The target is glutaredoxin from Rhodobacter: MRVELYRTRNCTEGQQVALWLWRAGVPHGDRDLSDPAVSADLRKRTRIGISPVVLVDGRAVWGTAREQIRRLRGLGIG

The starting nanobody, numbered sequentially along its chain: QVQLVESGGGLVQAGGSLRLSCAASGSKQQNAGQGWYRQAPGKQRDFLAVIWYNHPAMYADSVKGRFTISRDNAKNTAYLQMNSLKVEDTAVYYCAATQDVDWQSQYWGQGTQVTVSS

Structure prediction before any mutation:
Amino acid sequence: MRVELYRTRNCTEGQQVALWLWRAGVPHGDRDLSDPAVSADLRKRTRIGISPVVLVDGRAVWGTAREQIRRLRGLGIG
Amino acid sequence: QVQLVESGGGLVQAGGSLRLSCAASGSKQQNAGQGWYRQAPGKQRDFLAVIWYNHPAMYADSVKGRFTISRDNAKNTAYLQMNSLKVEDTAVYYCAATQDVDWQSQYWGQGTQVTVSS
């Protein structure tokens, strides 16, 4: 599965997700939503404009860091 | 395409220190995160440390206080300073990196052996 994290760099929830992905050894992208091109791409693909968002094979997972981590684990990631 | 090359491994006595380097080859992109893992024979790969250019470094509890990760953004290079080494630190050490603006997933090095003798 392809995992892609979208977040602003100063987002506490996004940082918690990023740390969890590293601790779990999950290969992932880590894109900066403060870049307007990155933000526009996420909104076009998902209509989501908040941080953080994880895409799993292009499908969005969002919510609090804990909720996203739970959903990722439920997909067999981590 | 980014390639990561670890260096600085070798044989060291318990209580000693070693500094590992992870250089990105041919890359012009800043790494969003750079980190280190290790794998001892017959064990699962263990997370050790990660650093991002805008956030403090984070460490596994097993190495906190003994290992320090740092980065040189101009060289796209991460370092792992390992102090107070123990025989249990013997493993192949791998670096990894994520790209800030590229679609590409996490990149991995080939590993460098660290052997700690008593």

None of these binders was made or tested, so all structures and binding effects are predictions.

The first variant combined N54Y, T98I and Q104D, which seemed to leave predicted affinity higher. In CDR2, Y54 kept the asparagine's contact with target R9 and also reached target D32. In CDR3, I98 stayed on target W22 but left target H28, while position 104 remained peripheral. Extra hydrophobic surface may have helped, although the whole binder shifted, gaining hydrogen bonds from its Y37 and H55 to target W22 and R7, respectively. This became the running best.

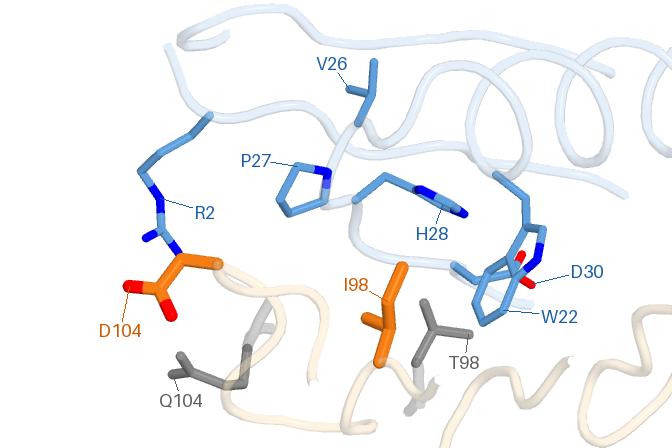
T98I and Q104D near target R2, W22, P27 and H28, with old side chains gray, new ones orange and target residues blue. Only one of the repeated predictions is pictured each time, with dashes for its possible hydrogen bonds; some don't hold up in repeat predictions, and the text doesn't count them.

Q34L, G35L and P56L together were predicted to be highly detrimental relative to the running best. Binder Q34 and G35 had only grazed target W22, and binder P56 had rested against target Q15. The variant could not be placed reliably, perhaps because the leucines disturbed the nanobody's own packing.

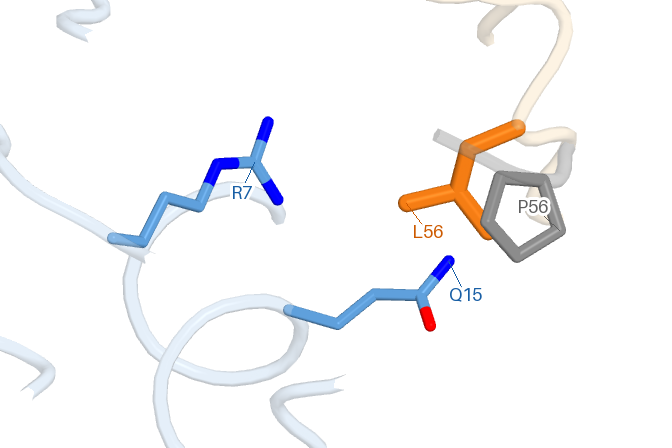
P56L overlaid on the earlier pose, beside target R7 and Q15.

P56N, D104K and Q106L yielded a binder expected to grip less firmly than the running best. L106 made fuller contact with target W22 and G25 than the glutamine had, but N56 loosened the contact with target Q15, and K104 put a positive charge beside target R2. That repulsion, with the loss of both recently gained hydrogen bonds, plausibly outweighed the new packing.

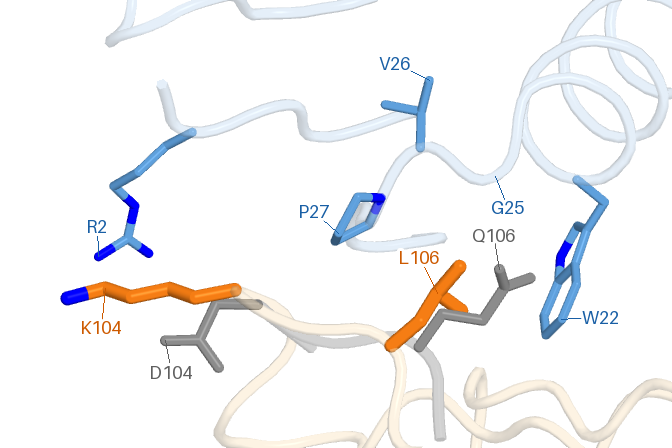
Q106L and D104K with target R2, W22, G25 and P27.

Next to the running best, the variant with G33H, Y54L and S105Y was predicted to bind worse. L54 retained target D32 but lost target R9, whose flat guanidinium group generally pairs well with an aromatic ring. Binder Y37 also lost a hydrogen bond to target W22, and the binder's new H33 and Y105 hardly reached the target.

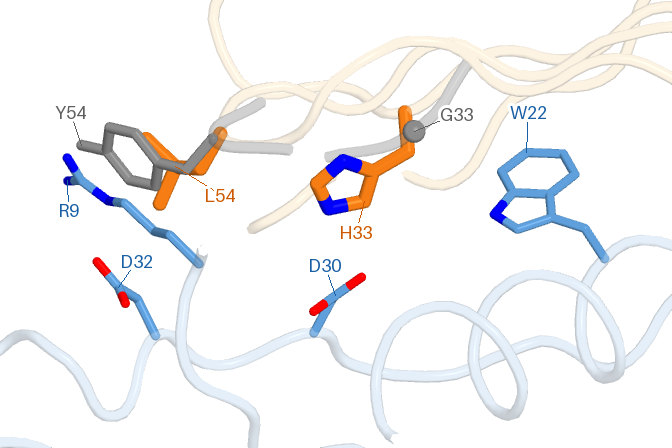
Y54L and G33H with target R9, W22, D30 and D32.

For W52L, Y54L and D104S against the running best, the computed advantage lay heavily with the running best. Binder W52 had covered target A18 and W22, and binder Y54 had spanned target R9 and D32. No dependable complex emerged, so I could only suspect that removing two CDR2 aromatics cost too much surface.

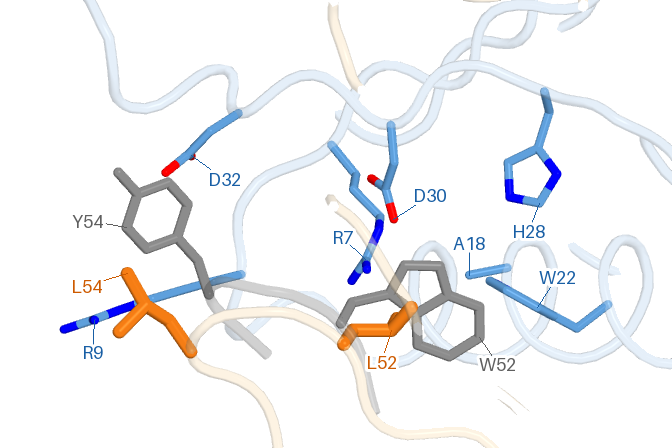
W52L and Y54L with target R9, A18, W22 and D32.

Y54G, H55Y and P56M appeared to leave predicted affinity far lower. These consecutive binder positions had contacted target R7, R9, Q15 and D32, with the histidine hydrogen bonding to R7. Adding a glycine while removing a proline may have loosened the loop, but there was no trustworthy pose to inspect.

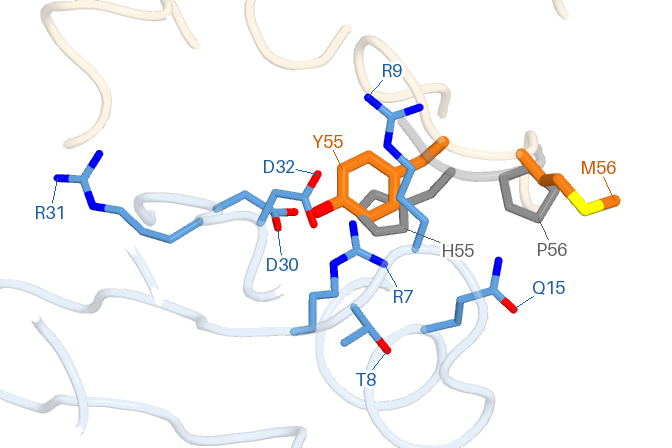
H55Y and P56M with target R7, R9 and Q15.

G35Y, H55W and W103R were likely, by prediction, to be very harmful to binding. Binder W103 had lain across target R2, V3, E4, H28 and G29, so an arginine there would have brought like charge toward R2. The other two mutations added considerable bulk. With the variant's placement uncertain, I could not separate these effects.

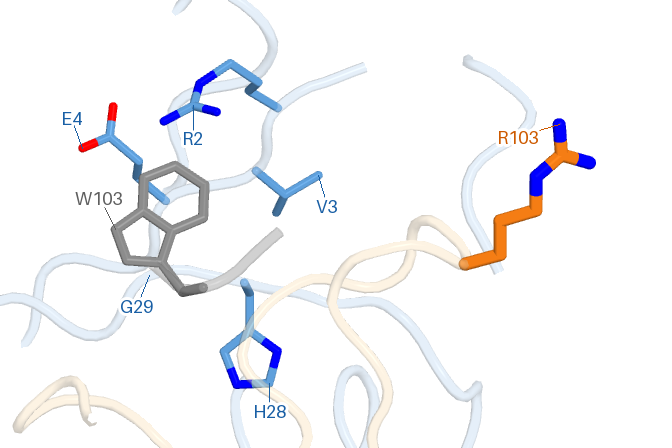
W103R overlaid on the earlier pose, beside target R2, V3, E4, H28 and G29.

M58L, W103P and Q106L gave a binder modelled to hold the target more firmly than the running best. P103 surrendered much of the tryptophan's footprint but kept its backbone hydrogen bond with target H28, suggesting that the large ring was dispensable. L58 preserved the contacts with target Q15 and L19, and L106 settled against target W22 and G25. Q106L had also appeared in a losing variant, so its companions evidently mattered. All three were carried forward.

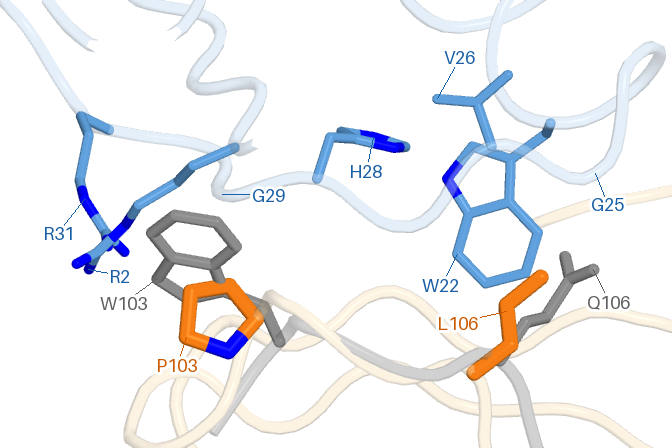
W103P and Q106L with target W22, G25, H28 and G29.

Compared with this new running best, the W52Q, H55S and P103Q variant bound worse in the prediction. Hydrogen bonds were plentiful: Q52 reached target R7, W22 and H28, S55 reached target R7, and Q103 added target D30 and R31. However, position 52 no longer packed against target A18, nor position 55 against target R7 and R9. The polar contacts may not have repaid the cost of shedding water.

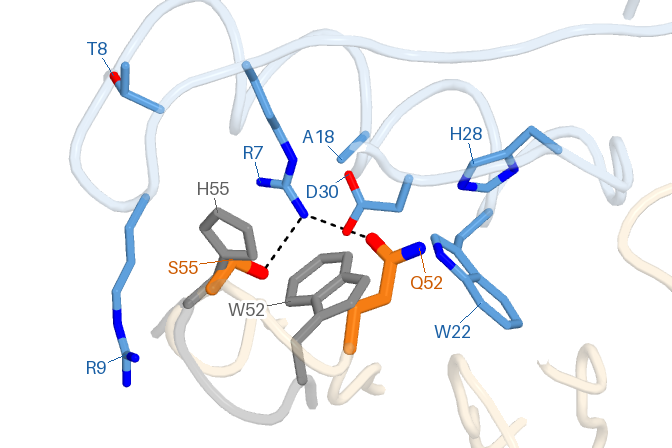
W52Q and H55S with target R7, R9, A18, W22 and H28.

Setting G33D, Y54R and S105R against the running best gave the predicted advantage to the running best. D33 met target W22 more closely than the glycine had, but placed its carboxylate near target D30, a possible penalty. R54 exchanged ring packing against target R9 for a backbone hydrogen bond and touched target D32. Binder R105 stayed at the periphery.

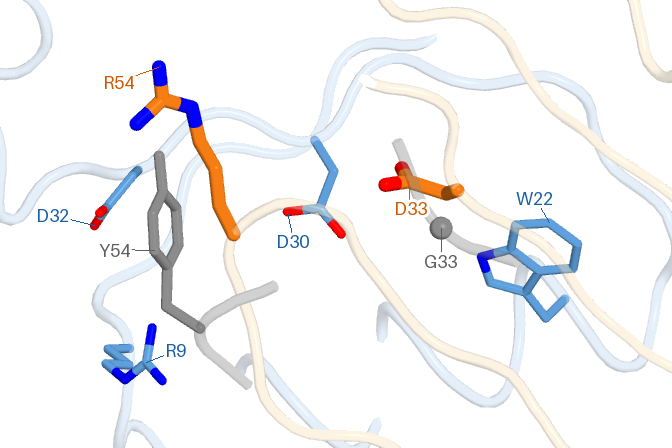
Y54R and G33D with target R9, W22, D30 and D32.

H55F, I98R and S105R seemed to lower computed affinity. The contacts did not explain this: F55 kept target R7 and R9 and added D32, while R98 kept target W22, P27 and H28 and hydrogen bonded to the last. Partly burying a charge where isoleucine had sat was one possible cost.

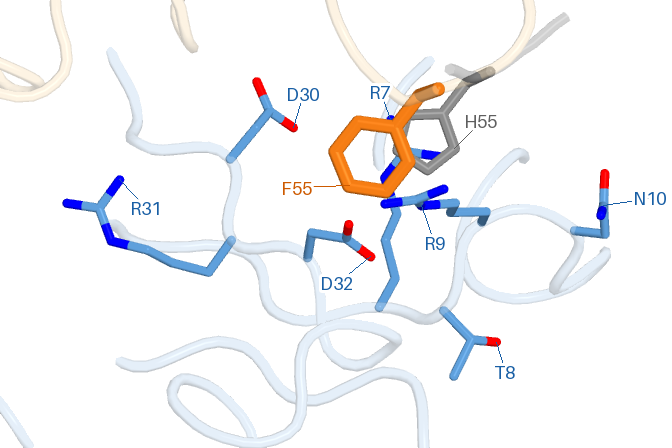
H55F with target R7, R9 and D32.

I98D, P103D and S105F were expected to be severely detrimental relative to the running best. D98 let go of target W22, D103 lost the backbone pairing with target H28, and F105 only brushed target P27. The binder shifted, losing its packing against target R9 and the salt bridge from its D104 to target R2. Two more carboxylates in an already acidic CDR3 probably suited this largely nonpolar patch poorly.

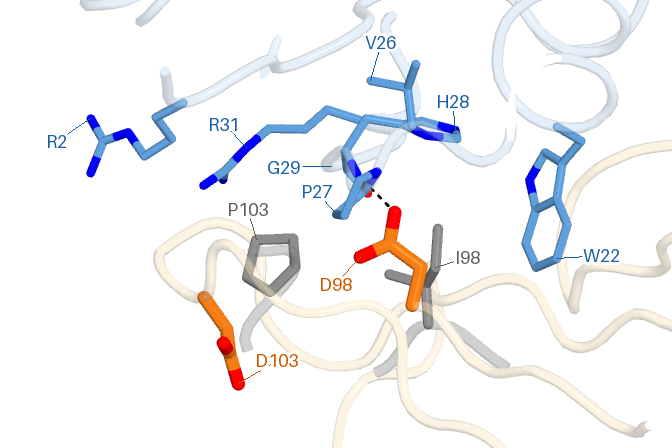
I98D and P103D with target R2, W22, P27 and H28.

G33Y, Y54F and I98L produced a binder with a much weaker predicted grip. Y33 gained contacts with target W22 and D30, L98 kept the isoleucine's partners, and F54 traded packing against target R9 for a backbone hydrogen bond. Little here accounted for so large a drop, though replacing the glycine might have strained CDR1.

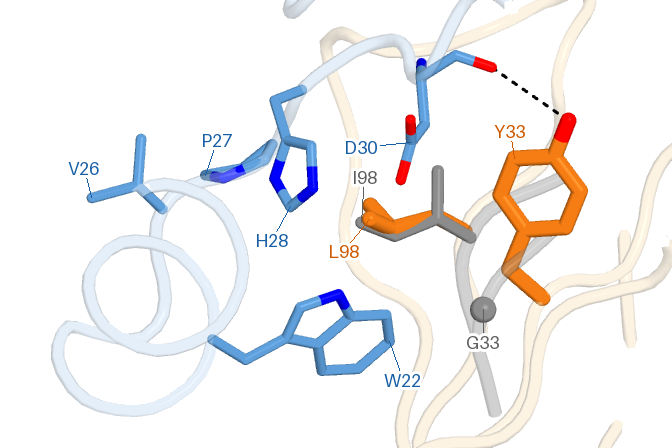
I98L and G33Y with target W22, P27, H28 and D30.

Beside the running best, the variant carrying H55Q, A96W and P103H was computed to bind far worse, and it found no convincing orientation. Binder H55 had lain against target R7 and R9, and binder P103 against target H28 and G29. The binder's small A96 had sat just at the edge of target W22, where a tryptophan may not have fitted.

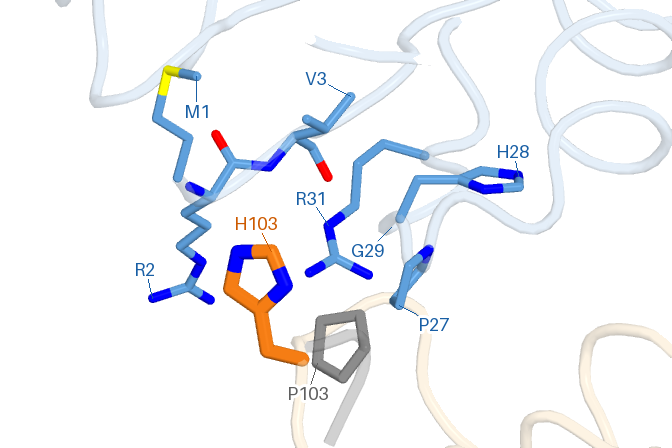
P103H overlaid on the earlier pose, beside target R2, H28 and G29.

With W52F, H55Q and S105R matched against the running best, the predicted advantage went to the variant. F52 gave up target A18 and a hydrogen bond to target D30 to sit against target W22, while binder L58 picked up A18. Q55 kept target R7 and R9 and added a hydrogen bond to the backbone of target T8. R105 scarcely met target P27, making the CDR2 pair the likelier explanation, though no mutation was isolated. All three were retained in the running best.

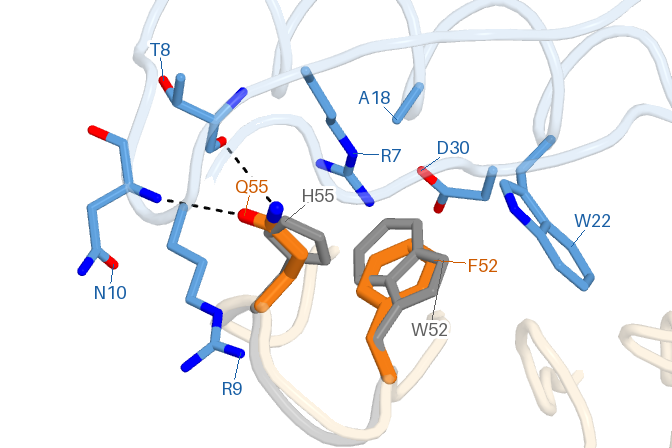
H55Q and W52F with target R7, T8, R9, A18 and W22.

Y54R, P56A and Y59L apparently left modelled affinity much lower. R54 lost target R9 and only skimmed target D32, and binder positions 56 and 59 lost their already faint contacts. The bond from binder Q55 to target T8 disappeared too, suggesting that the glutamine relied on its neighbours for positioning.

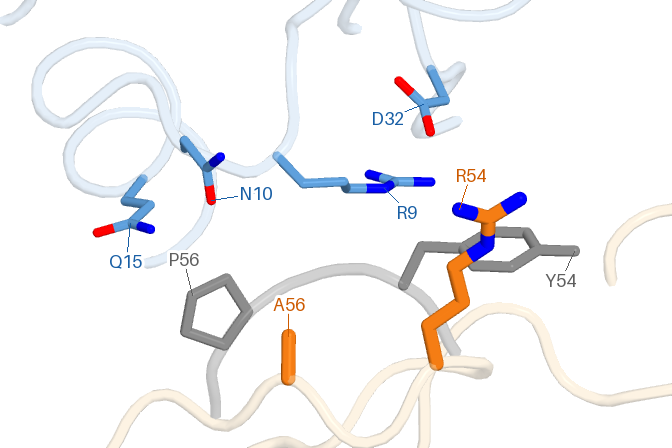
Y54R and P56A with target R9, N10, Q15 and D32.

G33K, F52I and P56N were predicted to be strongly unfavorable for binding. I52 moved from target W22 to target D30, while K33 contacted both. N56 hydrogen bonded to target R7 and binder Y53 joined the interface, but binder Y54 lost target R9 and binder Q55 lost target R7 and T8. The rearranged CDR2 contacts seemed a poor substitute for the old ones.

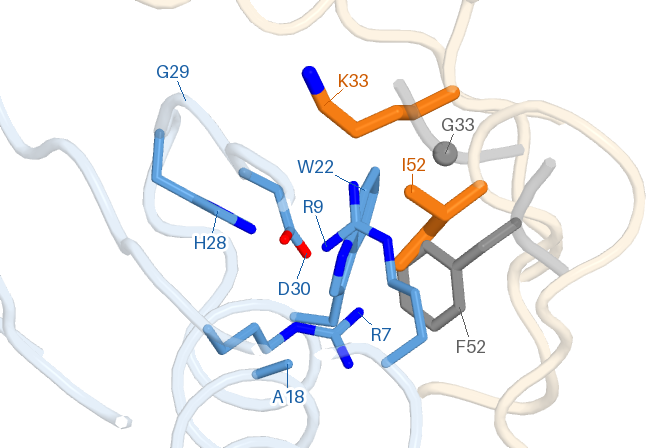
F52I and G33K with target R7, R9, W22 and D30.

Y59W, I98H and P103N made a binder expected to hold less tightly than the running best. W59 remained marginal at target L19, and H98 kept the isoleucine's partners with a more polar side chain. The clearest loss was at N103, which gave up the backbone bond with target H28 and the contact with target G29, perhaps because proline had helped shape that stretch.

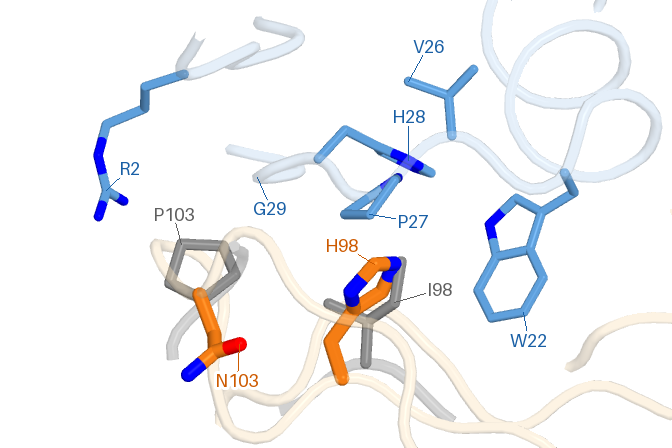
I98H and P103N with target W22, P27, H28 and G29.

Next to the running best, the G33D, Y54R and Q55P variant was predicted to bind about equally well. P55 lost the glutamine's hold on target R7 and T8, and D33 again approached the like charge of target D30. This time, however, R54 formed a salt bridge with target D32 and a hydrogen bond to target S34, and binder P56 leaned against target R9, which may have compensated. The mutations were not kept.

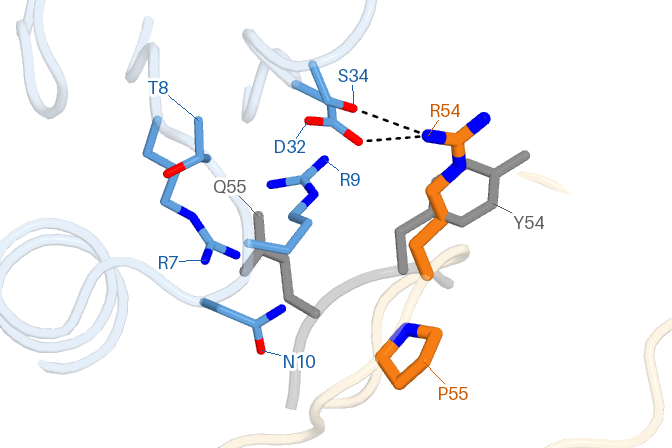
Q55P and Y54R with target R7, T8, R9, D32 and S34.

The best design overall thus carried W52F, N54Y, H55Q, M58L, T98I, W103P, Q104D, S105R and Q106L. It had a confidently modelled interface and was predicted to bind far better than the starting nanobody.

Its sequence: QVQLVESGGGLVQAGGSLRLSCAASGSKQQNAGQGWYRQAPGKQRDFLAVIFYYQPALYADSVKGRFTISRDNAKNTAYLQMNSLKVEDTAVYYCAAIQDVDPDRLYWGQGTQVTVSS

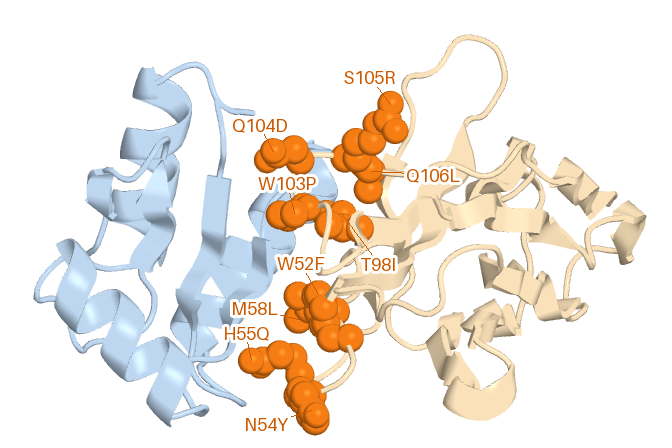
The final complex, with the target pale blue, the binder pale orange and side chains that differ from the start as orange spheres.

The predictions favored a binder that surrounded target W22 with aromatic and aliphatic side chains: Y37 and F47 from the framework, V50 and F52 from CDR2, and I98 and L106 from CDR3. Binder L58 extended this surface along the target helix at Q15, A18 and L19. On one flank, the preferred design placed an aromatic Y54 against target R9 and a polar Q55 against target R7 and R9, within bonding reach of the target T8 backbone. On the other, binder P103 paired backbones with target H28, and an acidic D104 met target R2. Because mutations always came in groups, these individual preferences remained inferences.

The predictions generally disfavored positive charge near target R2, charged or polar replacements for binder I98, nonaromatic residues at binder position 52, and loss of the backbone bond to target H28. Every variant that enlarged binder G35 or A96 or replaced binder P56 fared worse, and none that replaced binder G33 came out ahead. Extra hydrogen bonds alone were a poor guide, and the favored designs combined them with hydrophobic packing around target W22.